The bacterial ribosomal silencing factor RsfS poses a problem of mixed chemistry. At the site considered here, aromatic and aliphatic side chains lie among acidic residues and the polar backbone of loops, so a binder must cover greasy surface while leaving polar groups with partners or access to water.

The target sequence is: MSKDLPQELAPFFDALGQRKARGLVGLDVRGISSVADFMVICSGLSNRQAAAMAEHVERHMKKRKQKALGVEGKTEGQWVLLDYDDVIVHIFHDAARDFYDLEGLWADAKRYYPKGRPEEQEGEDE

The starting design, a 65-residue minibinder that meets the site with two helices, is: VKKRAGRSPAQREEDRREFKALLYKVHGDLSELYRAYLNGETPLSEAEVKQIILDLILDFDEAPA

The predicted pose of the binder on its target:
């Protein structure tokens, strides 16, 4: 369990965890990136799942009175970008995630994982 | 004269908006490139496509100059 998860990441980790996002990670890019304070990166097994995960995040955040400032790539589901101002969410089809390798760009960023380390979280079924 | 803003707090905010607009455009261009690659519609090799993606993302992510 990650007790130090920034509050800005928590609703996204909740939403994506409910849809069993693969490889969910949060990156603190303050002072590293010019576009956001945090990046959230995860993947789905298919482009349809990635799109569905993005729609789930949108519904989840709408209940929290937050609407994305921009949504790109959702129809295709290869690389879905959801811009929540200080947090940008990247949901990939698995193969596209390896191809783009965005998280390698921020190798120095502090990383946050759901409930414990990369392959472990409370209530994990897989 | 473009490109090197980010001098003051107010200009950092405006730069963030400009970088987001660029991010959306770059996302679109890279997505089209990736689709073309998957469909065999580009003569570029996988390595060449990945290098283009890396170059565009690196230029975008942090440009302190």
């Amino acid at each position: 369990m990650s007790k130090d998860l920034p509050q800005e990441l928590a609703p996204f980790f909740d939403a994506l965890g409910q849809r069993k996002a693969r490889g969910l990670v949060g990156l603190d890019v303050r002072g590293i990136s010019s576009v956001a304070d945090f990046m959230v990166i995860c993947s789905g097994l298919s482009n349809r799942q990635a799109a569905a995960m993005a729609e789930h995040v949108e519904r989840h955040m709408k209940k929290r009175k937050q609407k994305a400032l921009g949504v790109e790539g959702k129809t295709e589901g290869q690389w879905v970008l959801l811009d929540y101002d200080d947090v940008i969410v990247h949901i990939f089809h698995d193969a596209a995630r390896d191809f783009y390798d965005l998280e390698g760009l921020w190798a120095d960023a502090k990383r946050y994982y759901p409930k414990g380390r990369p392959e472990e979280q409370e209530g994990e079924d897989e | 004269v473009k490109k090197r803003a980010g001098r003051s707090p107010a200009q950092r905010e405006e730069d963030r908006r400009e970088f987001k607009a660029l991010l959306y455009k770059v996302h679109g261009d890279l997505s089209e490139l990736y689709r073309a690659y998957l469909n065999g519609e580009t003569p570029l090799s996988e390595a060449e496509v990945k290098q283009i993606i890396l170059d565009l993302i690196l230029d975008f992510d942090e440009a302190p100059a």

All structures and outcomes described here come from computation, and none has been measured in an experiment. Each trial edits the incumbent, the best design so far, and is judged against it.

## Trial 1: positions 16, 24 and 46

Changing arginine 16 to tyrosine, tyrosine 24 to phenylalanine and glutamate 46 to leucine decreases predicted affinity. In the incumbent, Arg16 forms salt bridges with target Asp37 and Asp86, Tyr24 hydrogen-bonds to target Asp83, and Glu46 rests against target Phe99. The variant cannot be placed reliably, so blaming the missing charge or hydroxyl is conjecture. The starting design stays.

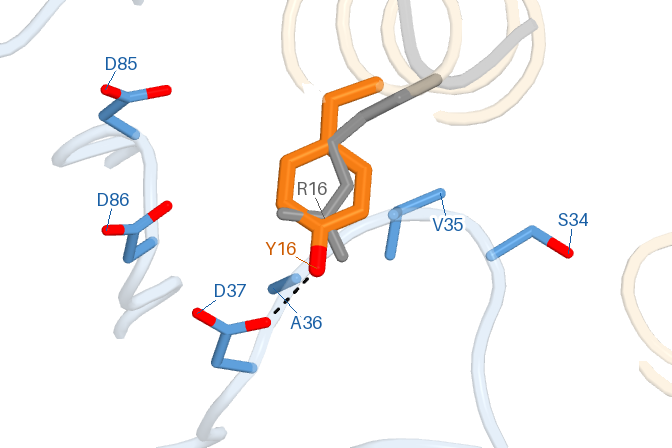
Arginine 16 to tyrosine near target Asp37 and Asp86, with the old side chain gray, the new one orange and target residues blue. Only one of the repeated predictions is pictured each time, with dashes for its possible hydrogen bonds; the discussion ignores those that don't recur across predictions.

## Trial 2: positions 34, 58 and 60

With tyrosine 34 to asparagine, leucine 58 to valine and phenylalanine 60 to methionine, predicted affinity decreases. Binder Tyr34 lies against target Gln78, Ala96, Phe99 and Tyr100, whereas asparagine only grazes the aromatic pair. The valine scarcely reaches target Leu105, and the methionine gives up target Val35. Reduced nonpolar coverage is the likely cost, and the edits are dropped.

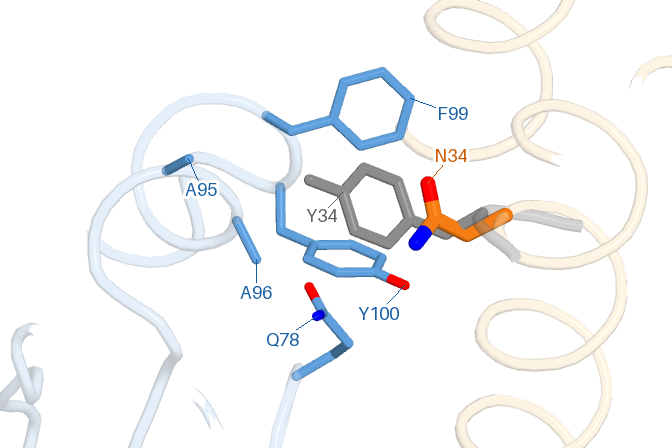
Tyrosine 34 to asparagine, beside target Gln78, Phe99 and Tyr100.

## Trial 3: positions 19, 57 and 61

Phenylalanine 19 to alanine, isoleucine 57 to phenylalanine and aspartate 61 to arginine together increase predicted affinity greatly. Binder Ala19 touches target Val35 as well as Ser34. Binder Phe57 retains target Leu102 and Leu105 and extends to Trp79 and Tyr100. Position 61 trades contact with target Ser33 and a hydrogen bond to Trp106 for a hydrogen bond to the Leu105 backbone and packing against Leu105 and Trp106.

Binder Phe60 also gains target Trp106. A closer fit to this hydrophobic patch may contribute, as may added positive charge near an acidic surface, but no edit can be credited alone. All three enter the new incumbent.

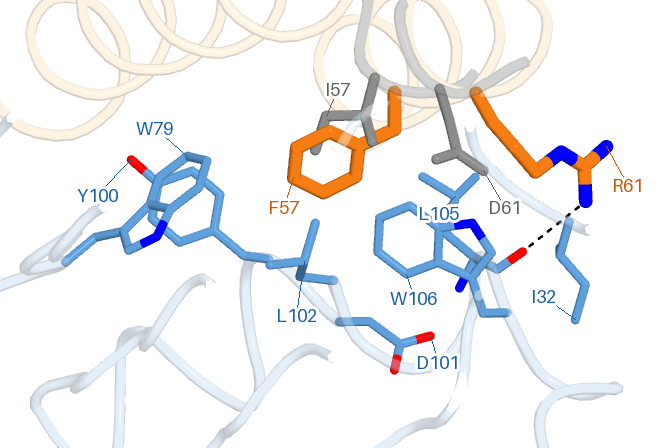
Isoleucine 57 to phenylalanine and aspartate 61 to arginine, with target Trp79, Tyr100, Leu105 and Trp106.

## Trial 4: position 2

Editing lysine 2 to asparagine leaves predicted affinity essentially unchanged. Neither residue makes lasting contact with the target from this binder loop, which probably explains the indifference. The incumbent stands.

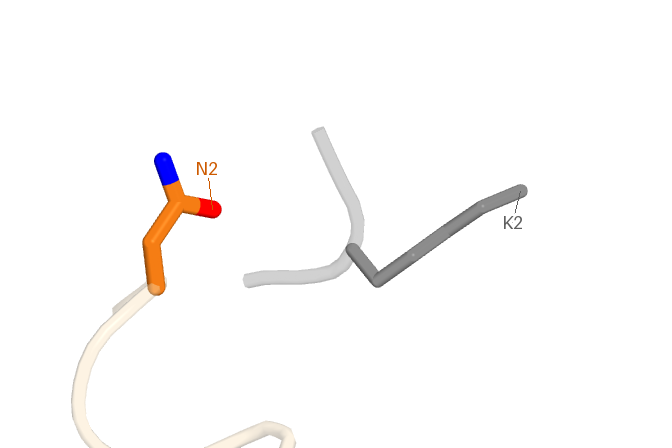
Lysine 2 to asparagine, with the old binder overlaid on the new pose and no target residue near enough to draw.

## Trial 5: positions 15, 16 and 49

Aspartate 15 to glutamate, arginine 16 to glycine and valine 49 to alanine bring a large decrease in predicted affinity. Glycine forfeits the arginine's salt bridges to target Asp37 and Asp86 and its hydrogen bonds to the backbone of Ser34 and Ala36; it may also loosen the first helix. Position 15 still brushes target Ser34 and position 49 still meets target Phe99, so suspicion falls mainly on the glycine. None is kept.

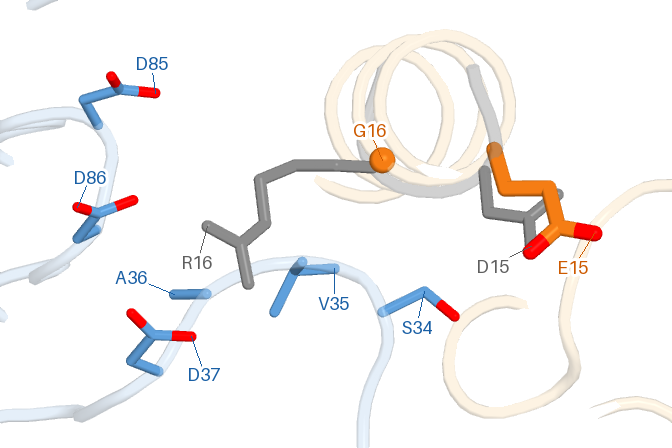
Arginine 16 to glycine and aspartate 15 to glutamate, near target Ser34, Asp37 and Asp86.

## Trial 6: position 57

On changing phenylalanine 57 to leucine, predicted affinity holds about level. Leucine keeps target Leu102 and Leu105 but loses Trp79 and Tyr100. The ring's extra reach therefore seems dispensable, a warning against attributing the gain in trial 3 to it. The incumbent retains Phe57.

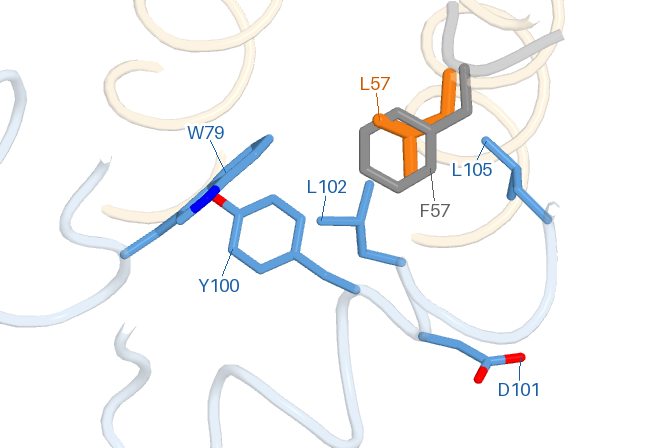
Phenylalanine 57 to leucine, among target Trp79, Tyr100, Leu102 and Leu105.

## Trial 7: positions 20, 27 and 57

Lysine 20 to histidine, histidine 27 to arginine and phenylalanine 57 to leucine make no appreciable difference to predicted affinity. Binder His20 replaces salt bridges to target Asp83 and Asp85 with hydrogen bonds to Asp83 and the Val35 backbone. Binder Arg27 preserves the contacts with target Glu72, Trp79 and Leu81, while the leucine holds only target Leu102. New hydrogen bonds may offset the lost charge pairing. The incumbent remains.

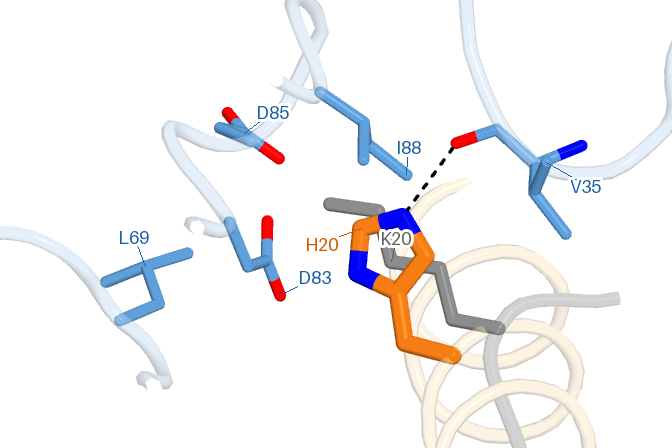
Lysine 20 to histidine, beside target Val35, Asp83 and Asp85.

## Trial 8: positions 34, 50 and 57

When the edits are tyrosine 34 to valine, lysine 50 to glutamate and phenylalanine 57 to aspartate, predicted affinity decreases sharply. The valine loses target Gln78 and Ala96, the glutamate still meets target Phe99, and the aspartate keeps only target Leu105. A carboxylate is costly to strip of water beside hydrophobic residues, and the acidic target may repel the added negative charge. These possibilities cannot be separated from the loss of the tyrosine, and the variant is discarded.

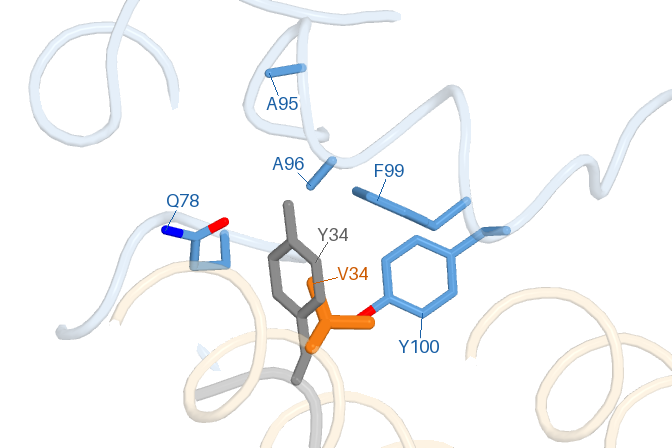
Tyrosine 34 to valine, with target Gln78, Ala96, Phe99 and Tyr100.

## Trial 9: positions 20, 35 and 57

Combining lysine 20 to histidine, arginine 35 to tryptophan and phenylalanine 57 to leucine leaves predicted affinity much as it was. The histidine again substitutes hydrogen bonds for salt bridges, and the leucine only skims its patch. The salt bridge from binder Arg35 to target Glu76 disappears, and the tryptophan finds no stable partner, suggesting that this pairing matters little. The edits are not adopted.

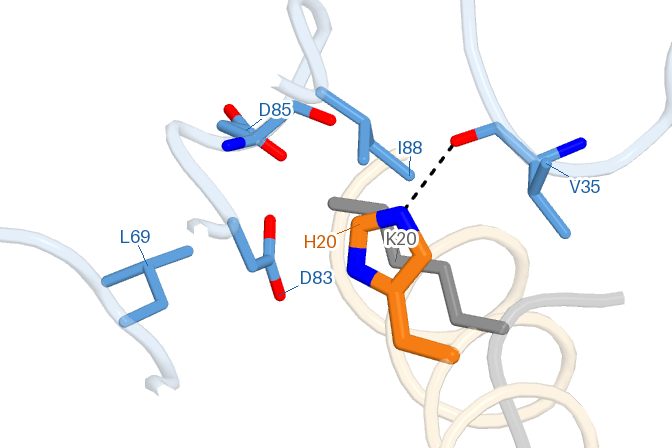
Lysine 20 to histidine, near target Val35, Asp83, Asp85 and Ile88.

## Trial 10: position 64

The single edit of proline 64 to threonine increases predicted affinity. Proline, at the end of the second helix, has no persistent target contact. Threonine hydrogen-bonds to target Ser33 and uses its backbone to bond with target Ser34. Unlike proline, it offers a hydroxyl and a backbone NH, which plausibly suit this polar loop. Thr64 joins the incumbent.

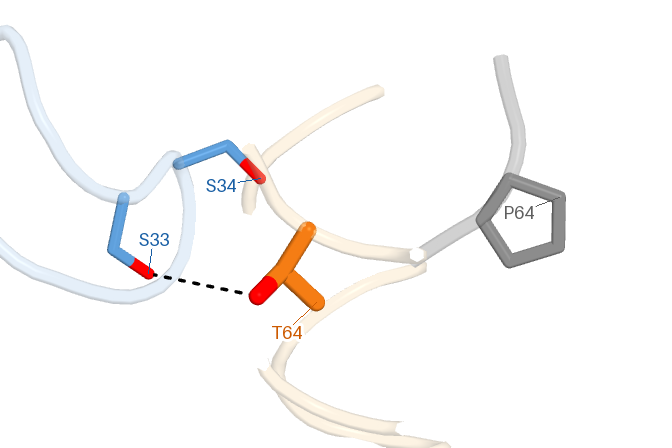
Proline 64 to threonine beside target Ser33 and Ser34, with the old binder overlaid on the new pose.

## Trial 11: positions 27, 31 and 60

After histidine 27 to asparagine, serine 31 to glycine and phenylalanine 60 to arginine, predicted affinity decreases steeply. The asparagine holds target Trp79 but loses Glu72 and Leu81. The glycine hydrogen-bonds through its backbone to target Tyr100, though it may destabilize the helix, and the arginine abandons target Val35 and Trp106. Lost packing on both helices is a likely cause, and the incumbent stays.

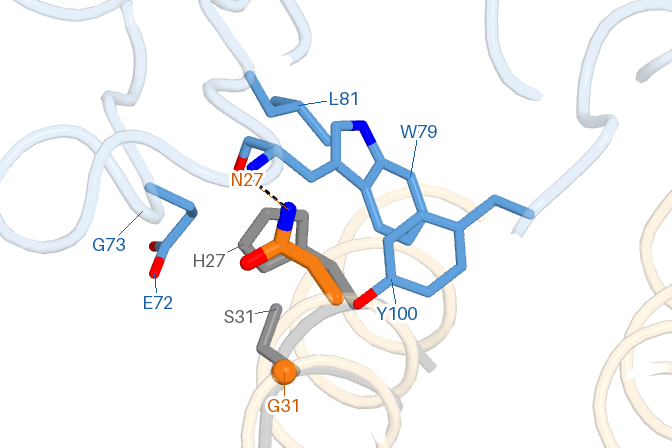
Histidine 27 to asparagine and serine 31 to glycine, with target Glu72, Trp79, Leu81 and Tyr100.

## Trial 12: positions 19, 23 and 38

Alanine 19 to isoleucine, leucine 23 to phenylalanine and leucine 38 to alanine decrease predicted affinity. The enlarged residues keep their partners, the phenylalanine adds target His90, and position 38 loses only a glancing contact with target Gln78. However, binder Arg16 loses its hydrogen bonds to the backbone of target Ser34 and Ala36. Extra bulk may disturb this neighbouring network, and the edits are set aside.

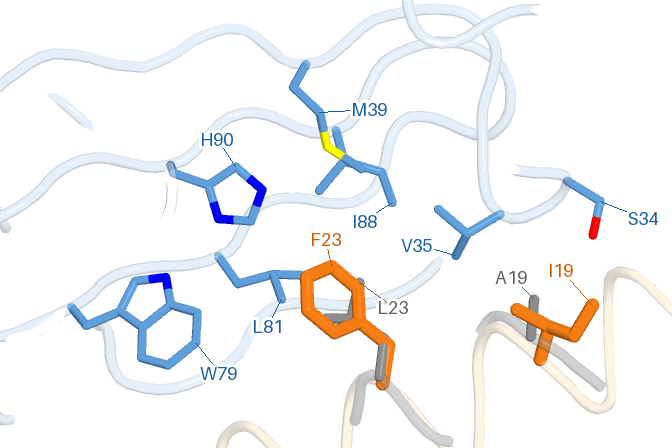
Leucine 23 to phenylalanine and alanine 19 to isoleucine, among target Val35, Leu81, Ile88 and His90.

## Trial 13: position 24

With tyrosine 24 to serine, predicted affinity is about the same. Tyrosine lies against target Leu81 and hydrogen-bonds to Asp83, whereas serine bonds to target Glu72. Binder Lys20 meanwhile exchanges its salt bridge with target Asp85 for a hydrogen bond to the Val35 backbone. This region appears to accept alternative polar arrangements. The incumbent keeps Tyr24.

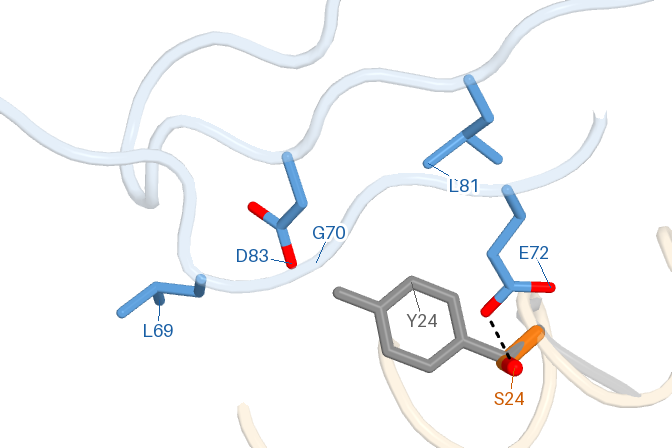
Tyrosine 24 to serine, near target Glu72, Leu81 and Asp83.

## Trial 14: positions 13, 31 and 54

Glutamate 13 to arginine, serine 31 to threonine and leucine 54 to lysine leave predicted affinity steady. Positions 13 and 54 have no consistent target partner before or after. Threonine sits more firmly against target Trp79 than serine does, apparently to little effect, and the incumbent is retained.

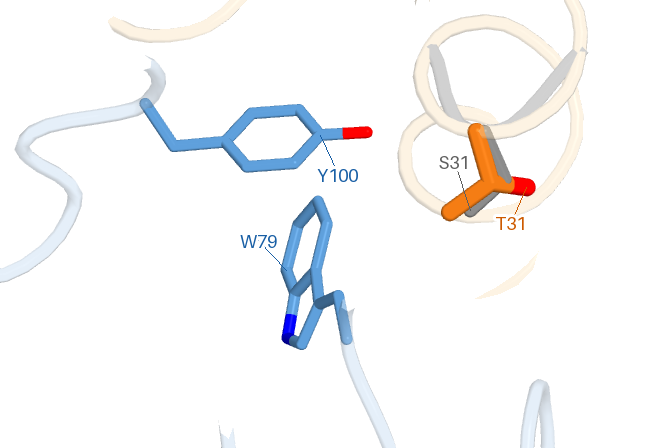
Serine 31 to threonine, beside target Trp79 and Tyr100.

## Trial 15: positions 16, 20 and 37

Changing arginine 16 to valine, lysine 20 to tyrosine and tyrosine 37 to leucine produces a decrease in predicted affinity. The salt bridges to target Asp37, Asp83, Asp85 and Asp86 vanish, although the new tyrosine hydrogen-bonds to Asp85 and the leucine maintains contact with target Phe99. Since position 20 tolerates histidine, losing binder Arg16 seems the likelier cause. Nothing is carried forward.

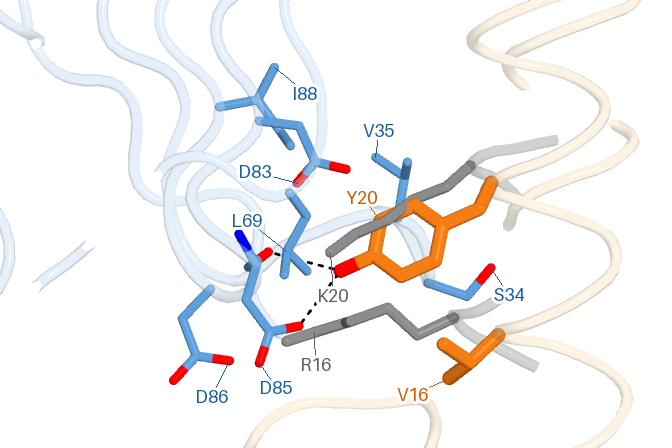
Lysine 20 to tyrosine and arginine 16 to valine, with target Val35, Asp83, Asp85 and Asp86.

## Trial 16: position 60

Phenylalanine 60 to arginine, made alone, greatly decreases predicted affinity. Arginine still meets target Trp106 but loses Val35. Its neighbours also suffer: binder Phe57 leaves target Tyr100, Arg61 stops packing against target Leu105, and Thr64 loses its hydrogen bond to target Ser33. The nonpolar ring probably seats this end of the helix, and its removal could explain much of trial 11. The incumbent keeps Phe60.

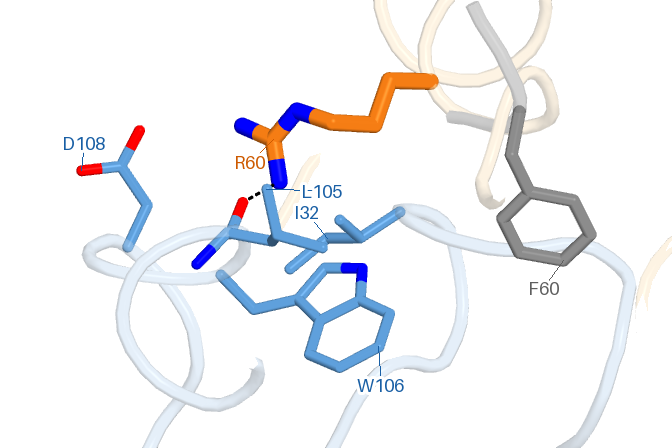
Phenylalanine 60 to arginine near target Ile32, Leu105, Trp106 and Asp108, with the old binder overlaid on the new pose.

## Trial 17: positions 30, 60 and 64

With leucine 30 to isoleucine, phenylalanine 60 to glutamate and threonine 64 to glutamine, predicted affinity decreases. The isoleucine preserves packing but loses a backbone hydrogen bond to target Tyr100, while the glutamine remains bonded to target Ser33 and Ser34. The glutamate loses target Trp106 and hardly reaches Val35, again suggesting that charge is a poor substitute for the ring. The edits are rejected.

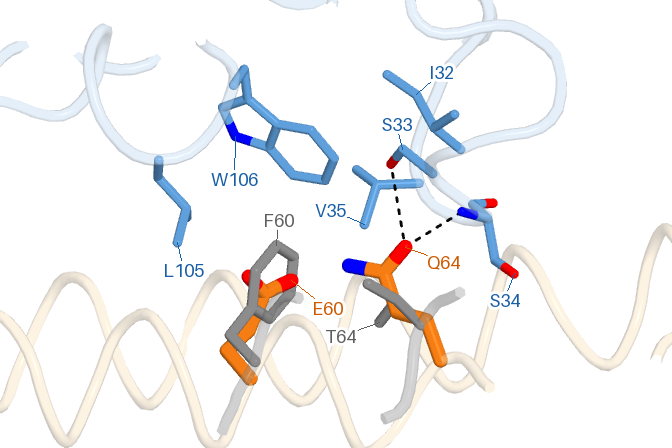
Threonine 64 to glutamine and phenylalanine 60 to glutamate, with target Ser33, Ser34, Val35 and Trp106.

## What the predictions favor

The best design overall is the incumbent from trial 10, carrying phenylalanine 19 to alanine, isoleucine 57 to phenylalanine, aspartate 61 to arginine and proline 64 to threonine. Its interface is modelled with confidence, and its predicted affinity is far above that of the start.

Its sequence is: VKKRAGRSPAQREEDRREAKALLYKVHGDLSELYRAYLNGETPLSEAEVKQIILDLFLDFREATA

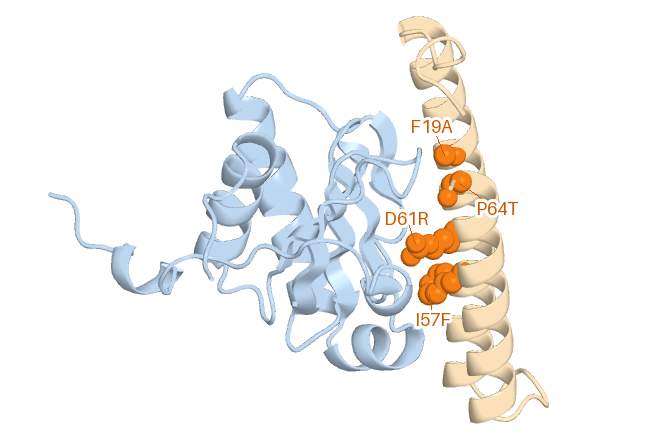
The final complex, with the target pale blue, the binder pale orange and side chains that differ from the start as orange spheres.

On the binder's first helix, the predictions favor arginine at 16 facing target Asp37 and Asp86, modest nonpolar residues at 19 and 23 beside target Val35, and tyrosine at 34 against target Phe99 and Tyr100. These preferences all rest on combined edits. Histidine at 20, serine at 24 and arginine at 27 are tolerated.

On the second helix, single edits support phenylalanine at 60 against target Val35 and Trp106, a hydrogen-bonding residue such as threonine at 64 for target Ser33 and Ser34, and either phenylalanine or leucine at 57. Arginine at 61, which pairs with target Asp108 in the final model, appears suitable but is never tested alone. The predictions argue against charge at 60 and, less directly, against an acid at 57, small residues at 34, added bulk at 19 and 23 together, and removal of the arginine at 16.